A phenylalanine is the only aromatic residue in this site on fluoroacetyl-CoA thioesterase, from the Colletotrichum gloeosporioides species complex. Around it, the site offers aliphatic side chains, strand backbone, and many lysines and arginines. Our binder is a helical minibinder of 78 residues.

Target sequence: MAMSALGIDTSSSASFRVKPTDLASAISTDPQDEFPSVFATSGLVTILKITSVRVLKPYLEPGQLSVGVTVDVSHTAPTPGDALVTAEATYKAKEGKRFVFDVLASNEGARFGVAVHKRAVVDAQRLLVGAKKRVADSPSQSA

Starting binder: SNADYLGNPPSREQLEIILKLARILMESKSREEFVRRLAELMREYGVGETREAKEIIRAAERGEDREKVIREAIQLMV

Modelled complex:
């Protein structure tokens, strides 16, 4: 499949169970931070990205991958642990080299997240070669 | 191709994920170590229970090309 076949309003959805490790309280590494036991905004961003990738991936050519460029997210309601959340990503526009997605997140039909997410398509080999060089040029500090 | 160019530099968080994946690729001495470290990283970033993560781990367990596996992980996590 080629990127030219990606049409406006192509969409994908995904469902995710909120795990204990997805809670804001579980993400803190300092107990003094007192984060609440609700779905973290970082987890919301993660499911927005994954769902957007599901829209793009069938249209990528061999050797291509997509990466996130921006996420403009509103996290509008708390969602408890063990909730089943659903994200729906819709391709809305191409702005230069960026693919623009509207993404909605809901729990049992109630919207709790709205985002505009932009992704770029990159050459996978160039990205990975660059990353391997940075690792090779940086002393490993594995203990 | 210009279409494979990222217009903005990756964020600090994106770069951290990419470098962690590259380190797993370069440092793992065995298939078992590669699979373990990759699964642990996916869990750390909240994607371990996704369909995509499970497919990636199964490919790693089968011994598929590690660079291909890492490319899939980058796309899932970045």
């Amino acid at each position: 499949m080629a990127m030219s076949a990606l049409g406006i309003d192509t969409s994908s959805s995904a469902s995710f169970r909120v795990k204990p490790t997805d809670l804001a309280s579980a993400i803190s590494t300092d107990p003094q931070d007192e984060f609440p036991s609700v779905f973290a905004t970082s987890g919301l961003v993660t499911i927005l990205k994954i769902t957007s990738v599901r829209v793009l991936k069938p249209y990528l050519e061999p050797g291509q991958l997509s990466v996130g460029v921006t996420v403009d997210v509103s996290h509008t309601a708390p969602t408890p642990g063990d909730a089943l959340v659903t994200a729906e990503a819709t391709y809305k526009a191409k702005e230069g080299k960026r693919f623009v997605f509207d993404v909605l997140a809901s729990n049992e039909g109630a919207r709790f997240g709205v985002a505009v997410h932009k992704r770029a398509v990159v050459d996978a080999q160039r990205l990975l070669v660059g990353a391997k060089k940075r690792v090779a040029d940086s002393p490993s500090q594995s203990a | 191709s210009n279409a494979d160019y990222l217009g903005n530099p990756p964020s600090r968080e994106q770069l951290e994920i990419i470098l962690k994946l590259a380190r797993i690729l370069m440092e793992s001495k065995s298939r078992e170590e590669f699979v373990r470290r990759l699964a642990e990283l996916m869990r750390e970033y909240g994607v371990g229970e996704t369909r995509e993560a499970k497919e990636i781990i199964r490919a790693a367990e089968r011994g598929e090309d590690r660079e291909k596996v890492i490319r899939e992980a980058i796309q899932l996590m970045v």

The binder's second helix lies against the target helix that carries A131, K132 and V135, while its last helix reaches the target strand around L65 and S66. Each candidate makes replacements in the template, meaning the best design so far, and is compared with it. All structures and binding changes here are computed, and none has been confirmed by measurement.

## Candidate 1: L6V

L6, in the binder's first helix, only grazes target V122. The predicted affinity of the L6V variant, set against the template, comes out about even. The valine rests against target K97, and binder D4 picks up target R126. A marginal contact seems to have been traded for others of similar worth, and the template stays.

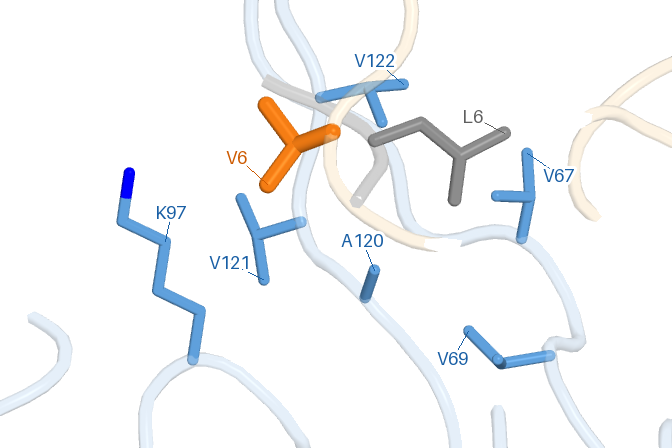
L6V near target K97 and V122, with the old side chain in gray, the new one in orange and target residues in blue. Each close-up shows one of several predicted models, with close polar atoms joined by dashes; the discussion ignores those that don't recur across predictions.

## Candidate 2: Q14E/L25V

In the second helix, Q14 hydrogen-bonds to the backbone of target G68, and L25 lies against target L128 and K132. Once Q14E/L25V is made, the predicted interaction is undermined. The glutamate hardly reaches G68, and the shorter valine has no lasting contact. Either loss could be responsible.

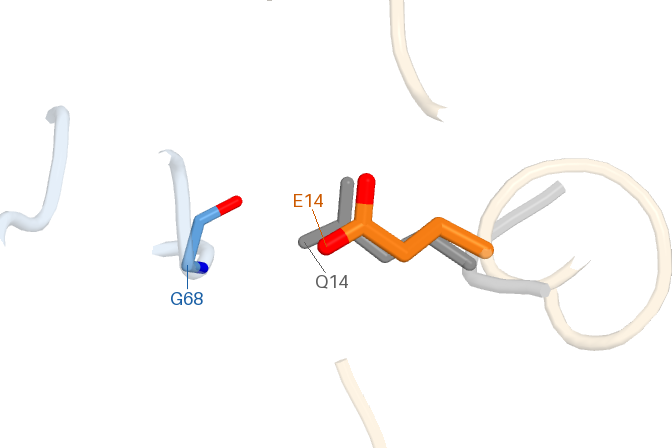
Q14E beside target G68.

## Candidate 3: T50M

Binder T50 sits in a loop against the target's phenylalanine, F16. Here is the call for T50M: predicted binding is flat. Methionine keeps F16 and also reaches target I50, but the extra nonpolar contact brings no evident benefit, so we keep threonine.

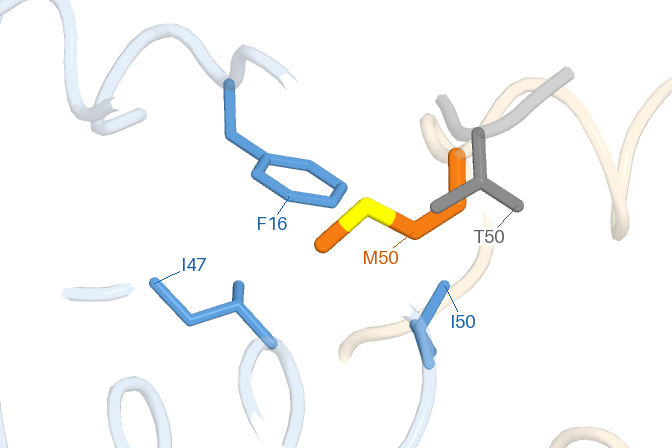
T50M with target F16, I47 and I50.

## Candidate 4: M26S/Q75L

M26, in the second helix, covers target K132, V135 and A136. Q75, in the last helix, touches target V53 and L65 and hydrogen-bonds to S66, including its backbone. With M26S/Q75L under evaluation, the model gives a far looser binder than the template. No reliable bound arrangement emerges. Serine offers little nonpolar surface and leucine's side chain cannot hydrogen-bond, so both are plausible causes.

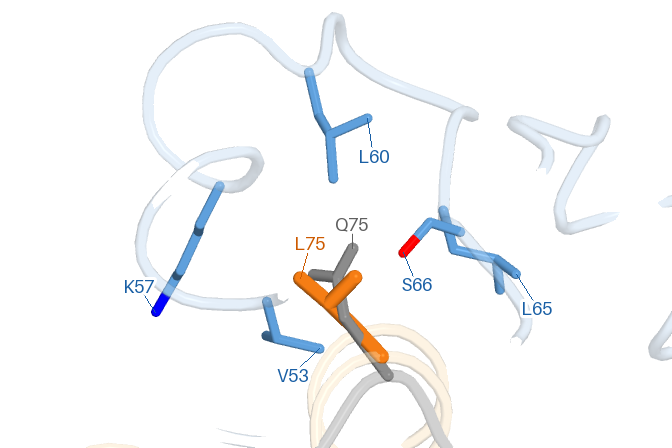
Q75L among target V53, K57, L65 and S66.

## Candidate 5: L15A/V47M

L15, in the second helix, leans on target R134, and the binder's loop residue V47 meets target I50. The computed affinity of L15A/V47M comes out far behind the template's. The complex cannot be modelled with confidence, so we cannot tell whether shrinking one side chain or lengthening the other does the harm.

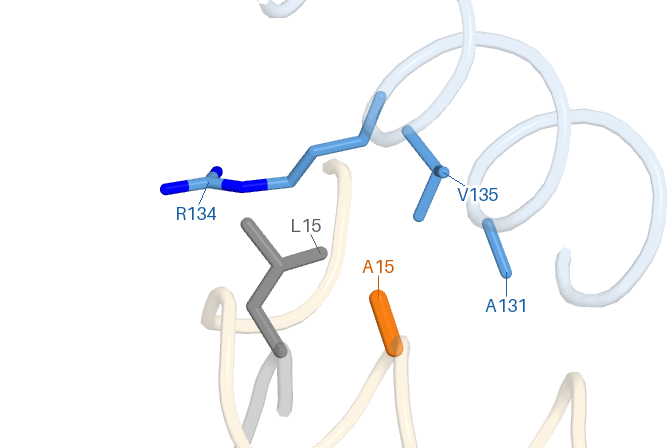
L15A near target A131, R134 and V135.

## Candidate 6: P9V

P9 lies in the loop after the binder's first helix and has no persistent contact with the target. Once P9V is made, the modelled interaction is strengthened, and this becomes the template. Valine makes no steady contact either, and a hydrogen bond from binder E27 to target S140 disappears, so the contacts do not explain the gain. Removing proline's constraint on the backbone may let the first helix settle differently.

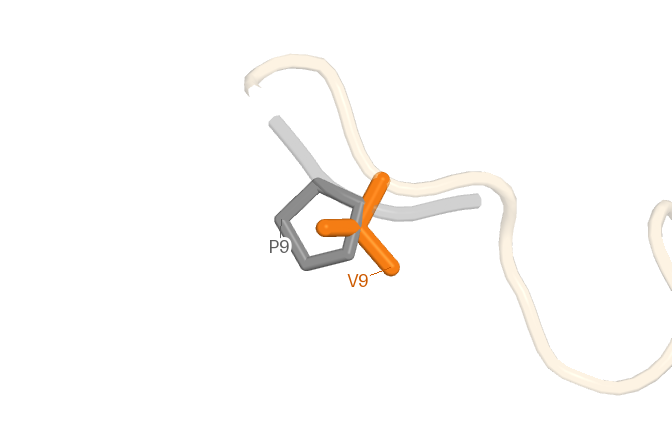
P9V, with no target residue close enough to be drawn.

## Candidate 7: E49W/E72Y

The binder's loop residue E49 rests against target K19, and E72, in the last helix, forms a salt bridge with target K57. The call for E49W/E72Y is that predicted binding is sharply down. There is no dependable model of the complex. Both replacements put a bulky neutral ring where an acid faced a lysine, which probably suits this basic surface poorly.

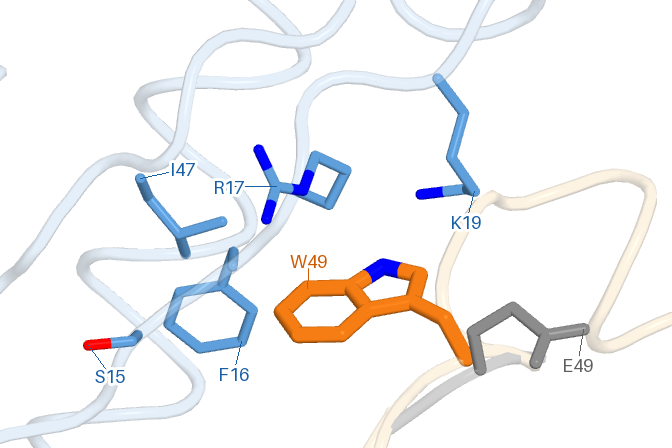
E49W laid onto the earlier design's pose, near target F16, R17 and K19.

## Candidate 8: N8Q/I74Y

N8, in the first helix, brushes target R98 and A120, while I74, in the last, sits against target L65 and L127. Evaluating N8Q/I74Y, we get a binder predicted to be much looser than the template. Glutamine still brushes R98 and tyrosine still meets both leucines. Binder Y5 loses target V122, although contacts appear elsewhere. The large ring may fit this aliphatic patch badly, but its effect is not isolated.

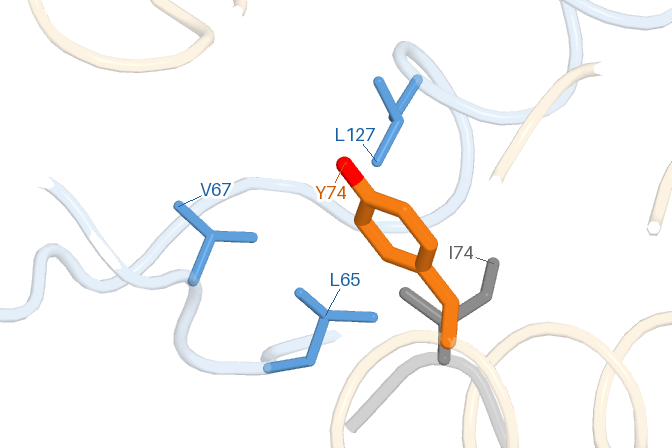
I74Y with target L65, V67 and L127.

## Candidate 9: T50L

In the current template, binder T50 only skims target F16 and I50. Set against it, the T50L variant comes out behind in predicted affinity. Leucine makes fuller contact with both residues, so the contacts alone do not account for the loss. As with methionine, more nonpolar surface here earns nothing.

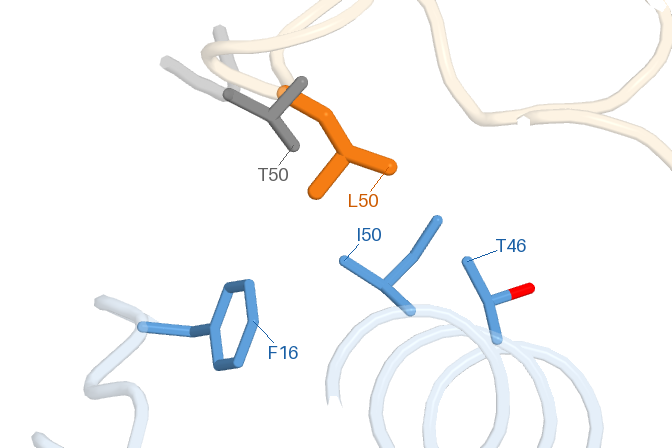
T50L with target F16, T46 and I50.

## Candidate 10: E52Q

E52, in the binder's fourth helix, lies along target R54 and forms a salt bridge with it. Once E52Q is made, the predicted interaction is severely undermined. Glutamine turns to target I50, and more distant contacts with target L127 and L128 fall away. Since the side chain keeps nearly the same size, the lost charge is the likely cause. The acid may also offset binder R51, which sits close to the like-charged R54.

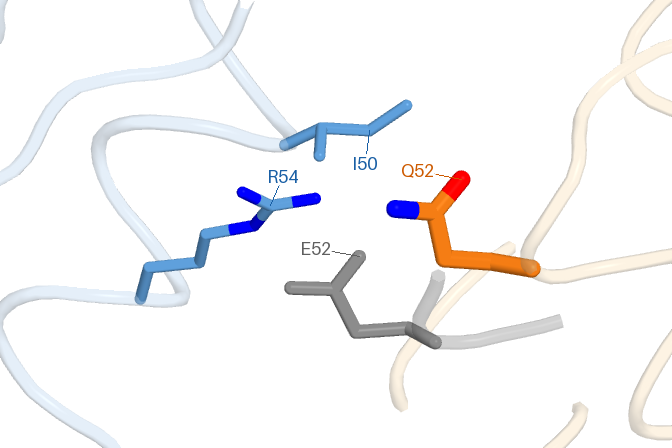
E52Q beside target I50 and R54.

## Candidate 11: L25Y/I74M

Binder L25 now contacts target L128, and I74 contacts target L65 and L127. For L25Y/I74M, the computed call is that binding is down. Tyrosine meets K132 instead of L128, while methionine keeps both of isoleucine's partners. Losing L128 is a possible cause, and it also accompanied L25V, but both candidates carry a second replacement.

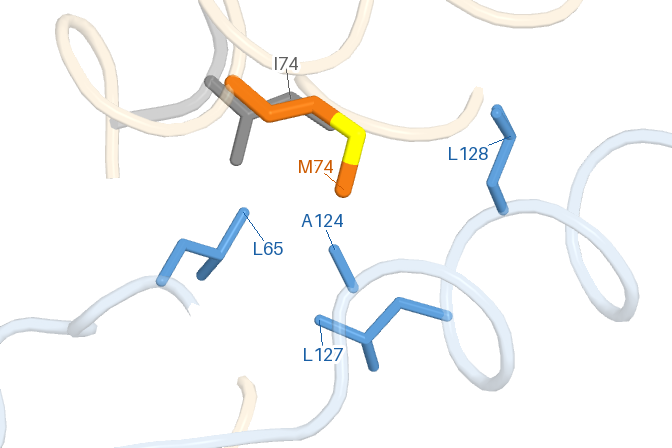
I74M among target L65, A124, L127 and L128.

## Candidate 12: E52L

We return to binder E52 and its salt bridge with target R54. The E52L variant is expected to bind far more loosely than the template, and it yields no trustworthy bound structure. A polar and a nonpolar neutral replacement have now each fared badly on their own, which strengthens the inference that this position needs a negative charge.

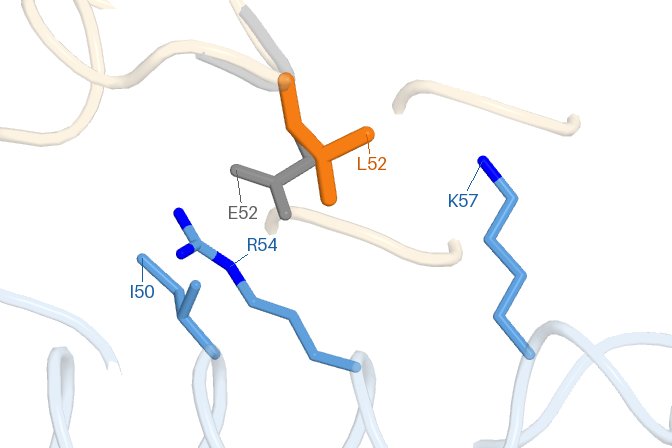
E52L laid onto the earlier design's pose, near target I50, R54 and K57.

## Candidate 13: A3L/L19E

A3, in the first helix, is just within reach of target R126, and binder L19, in the second, lies on target A131 and R134. The modelled affinity of A3L/L19E comes out level with the template's. The new leucine finds no stable partner, while glutamate keeps both contacts and adds a salt bridge to R134. That bridge may only repay the cost of partly burying a charge. Neither replacement is kept.

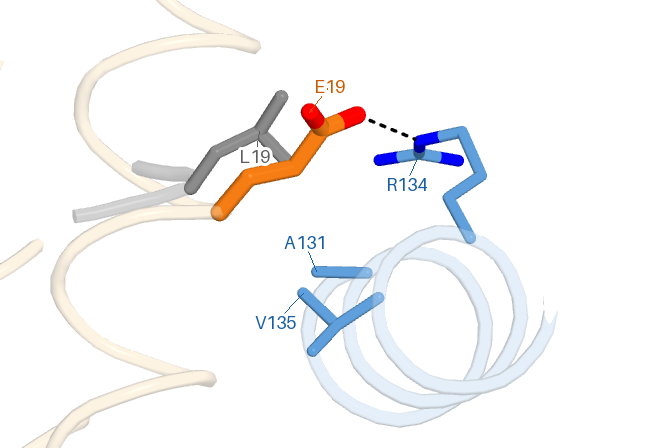
L19E with target A131, R134 and V135.

## Candidate 14: R23F/I70R

R23, in the second helix, rests on target V135, and I70, in the last, lightly touches target L128. With R23F/I70R in place, the predicted interaction is greatly weakened, and the binder cannot be placed with any certainty. An arginine at position 70 might disturb the binder's own packing or add unwelcome positive charge, but R23F could contribute too.

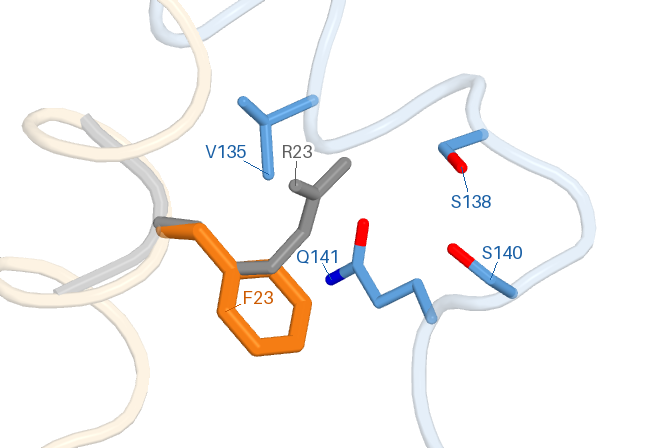
R23F laid onto the earlier design's pose, near target V135, S138 and S140.

## Candidate 15: Y5M/M26I

Y5, in the first helix, lies against target V122 and L127, and binder M26 spans target K132, V135 and A136. Here is the call for Y5M/M26I: predicted binding is down. The new methionine only grazes the tyrosine's partners, and isoleucine no longer reaches A136. Both cover less of the target, which likely explains the decline.

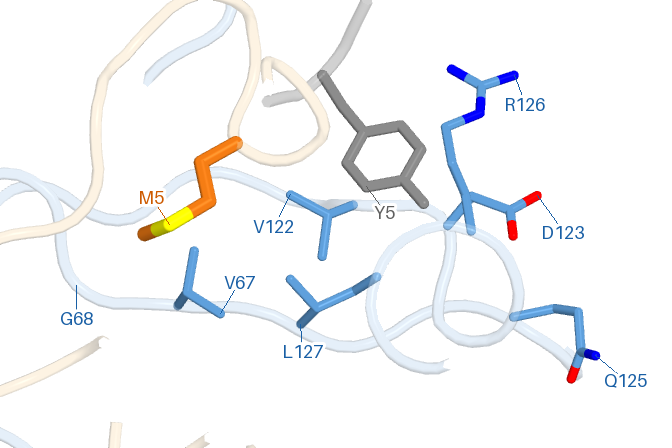
Y5M near target V122, D123, R126 and L127.

## Candidate 16: Q75N

Binder Q75 touches target V53 and L65 while hydrogen-bonding to S66. Next under evaluation is Q75N, and the result is a looser binder than the template in the prediction. Asparagine keeps L65 and the hydrogen bonds but loses V53. It is one methylene shorter, which suggests that length matters here alongside polarity.

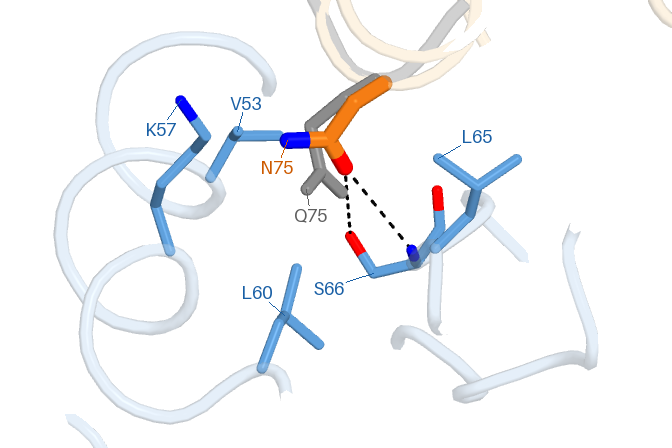
Q75N among target V53, L65 and S66.

## Candidate 17: E49D/Q75E

Binder E49 contacts target K19, and Q75 still meets target V53, L65 and S66. The predicted affinity of E49D/Q75E comes out ahead, and it becomes the template. Aspartate stays against K19. Glutamate, as long as glutamine, preserves its contacts and adds a salt bridge to target K57. The first helix also gains contacts, binder N2 with target V129 and binder L6 with target G130 and A131. The new bridge is an attractive explanation, but neither replacement is tested alone.

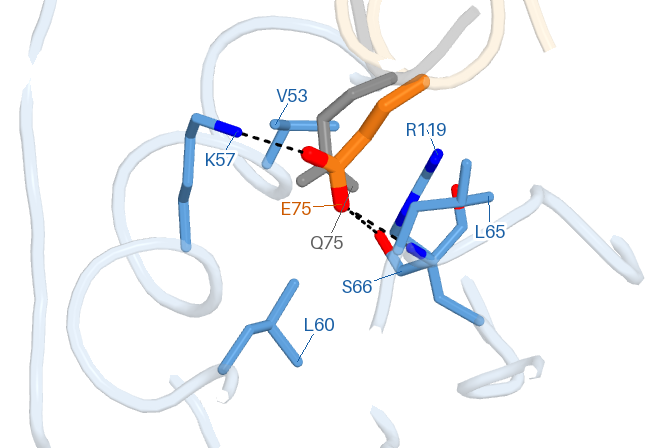
Q75E among target V53, K57, L65 and S66.

## Candidate 18: A3E

Binder A3 now lies at the fringe of target G130, K133 and R134. Once A3E is made, the computed interaction is undermined. Despite the nearby positive charges, glutamate finds no lasting partner. Binder N2 loses target V129, and binder Y5 loses its contact and backbone hydrogen bond with target D123, suggesting that the first helix is nudged out of place.

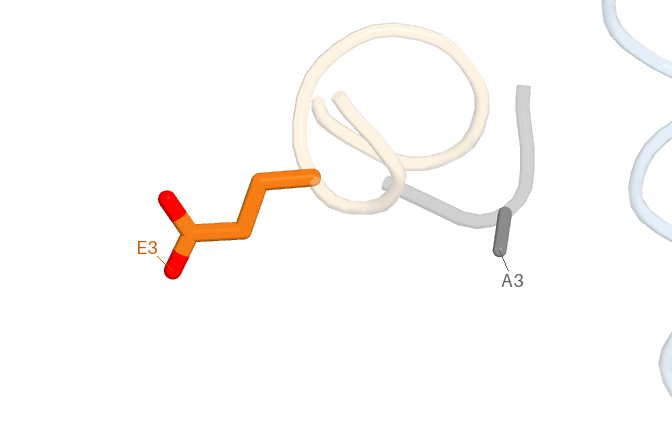
A3E, with the old binder laid onto the new pose and no target residue close enough to be drawn.

## Candidate 19: D49A

Binder D49 sits against target K19. The call for D49A is that predicted binding is steeply down. Alanine still touches K19, and the contact between binder N2 and target V129 is lost, which hardly explains so large a drop. Aspartate may supply electrostatic attraction without a defined salt bridge, or help to shape its loop.

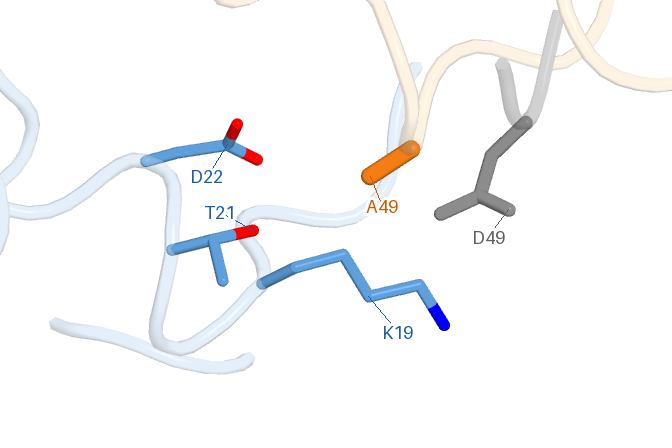
D49A near target K19, T21 and D22.

## What this target wants from a binder

The best design carries P9V/E49D/Q75E. It is predicted to bind far better than the starting binder, and its interface is modelled with confidence.

Final binder: SNADYLGNVPSREQLEIILKLARILMESKSREEFVRRLAELMREYGVGDTREAKEIIRAAERGEDREKVIREAIELMV

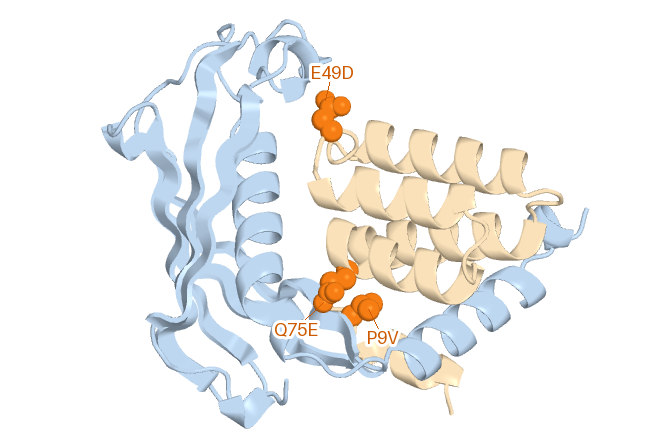
The final complex, with the target in pale blue, the binder in pale orange and the side chains that differ from the start as orange spheres.

The predictions favor acids placed against particular basic residues of the target. The clearest cases are binder E52 at target R54 and binder D49 beside target K19, where single neutral replacements are very costly. Binder E72 and E75 both pair with target K57, and position 75 appears to need a polar side chain long enough to touch target V53 while hydrogen-bonding to S66. Added acid is not rewarded everywhere, as binder position 3 shows.

On the nonpolar surfaces, the predictions favor keeping binder Y5 against target V122 and L127, L25 against L128, M26 across K132, V135 and A136, and I74 against L65 and L127. They also favor keeping binder Q14, which bonds to the backbone of target G68. This evidence is less direct, because these positions change only in pairs. Away from the contacts, valine is preferred to proline at binder position 9.

The changes to avoid, on these predictions, are neutralizing positions 49 and 52, shortening position 75, and adding nonpolar bulk at position 50 merely to touch more of the target.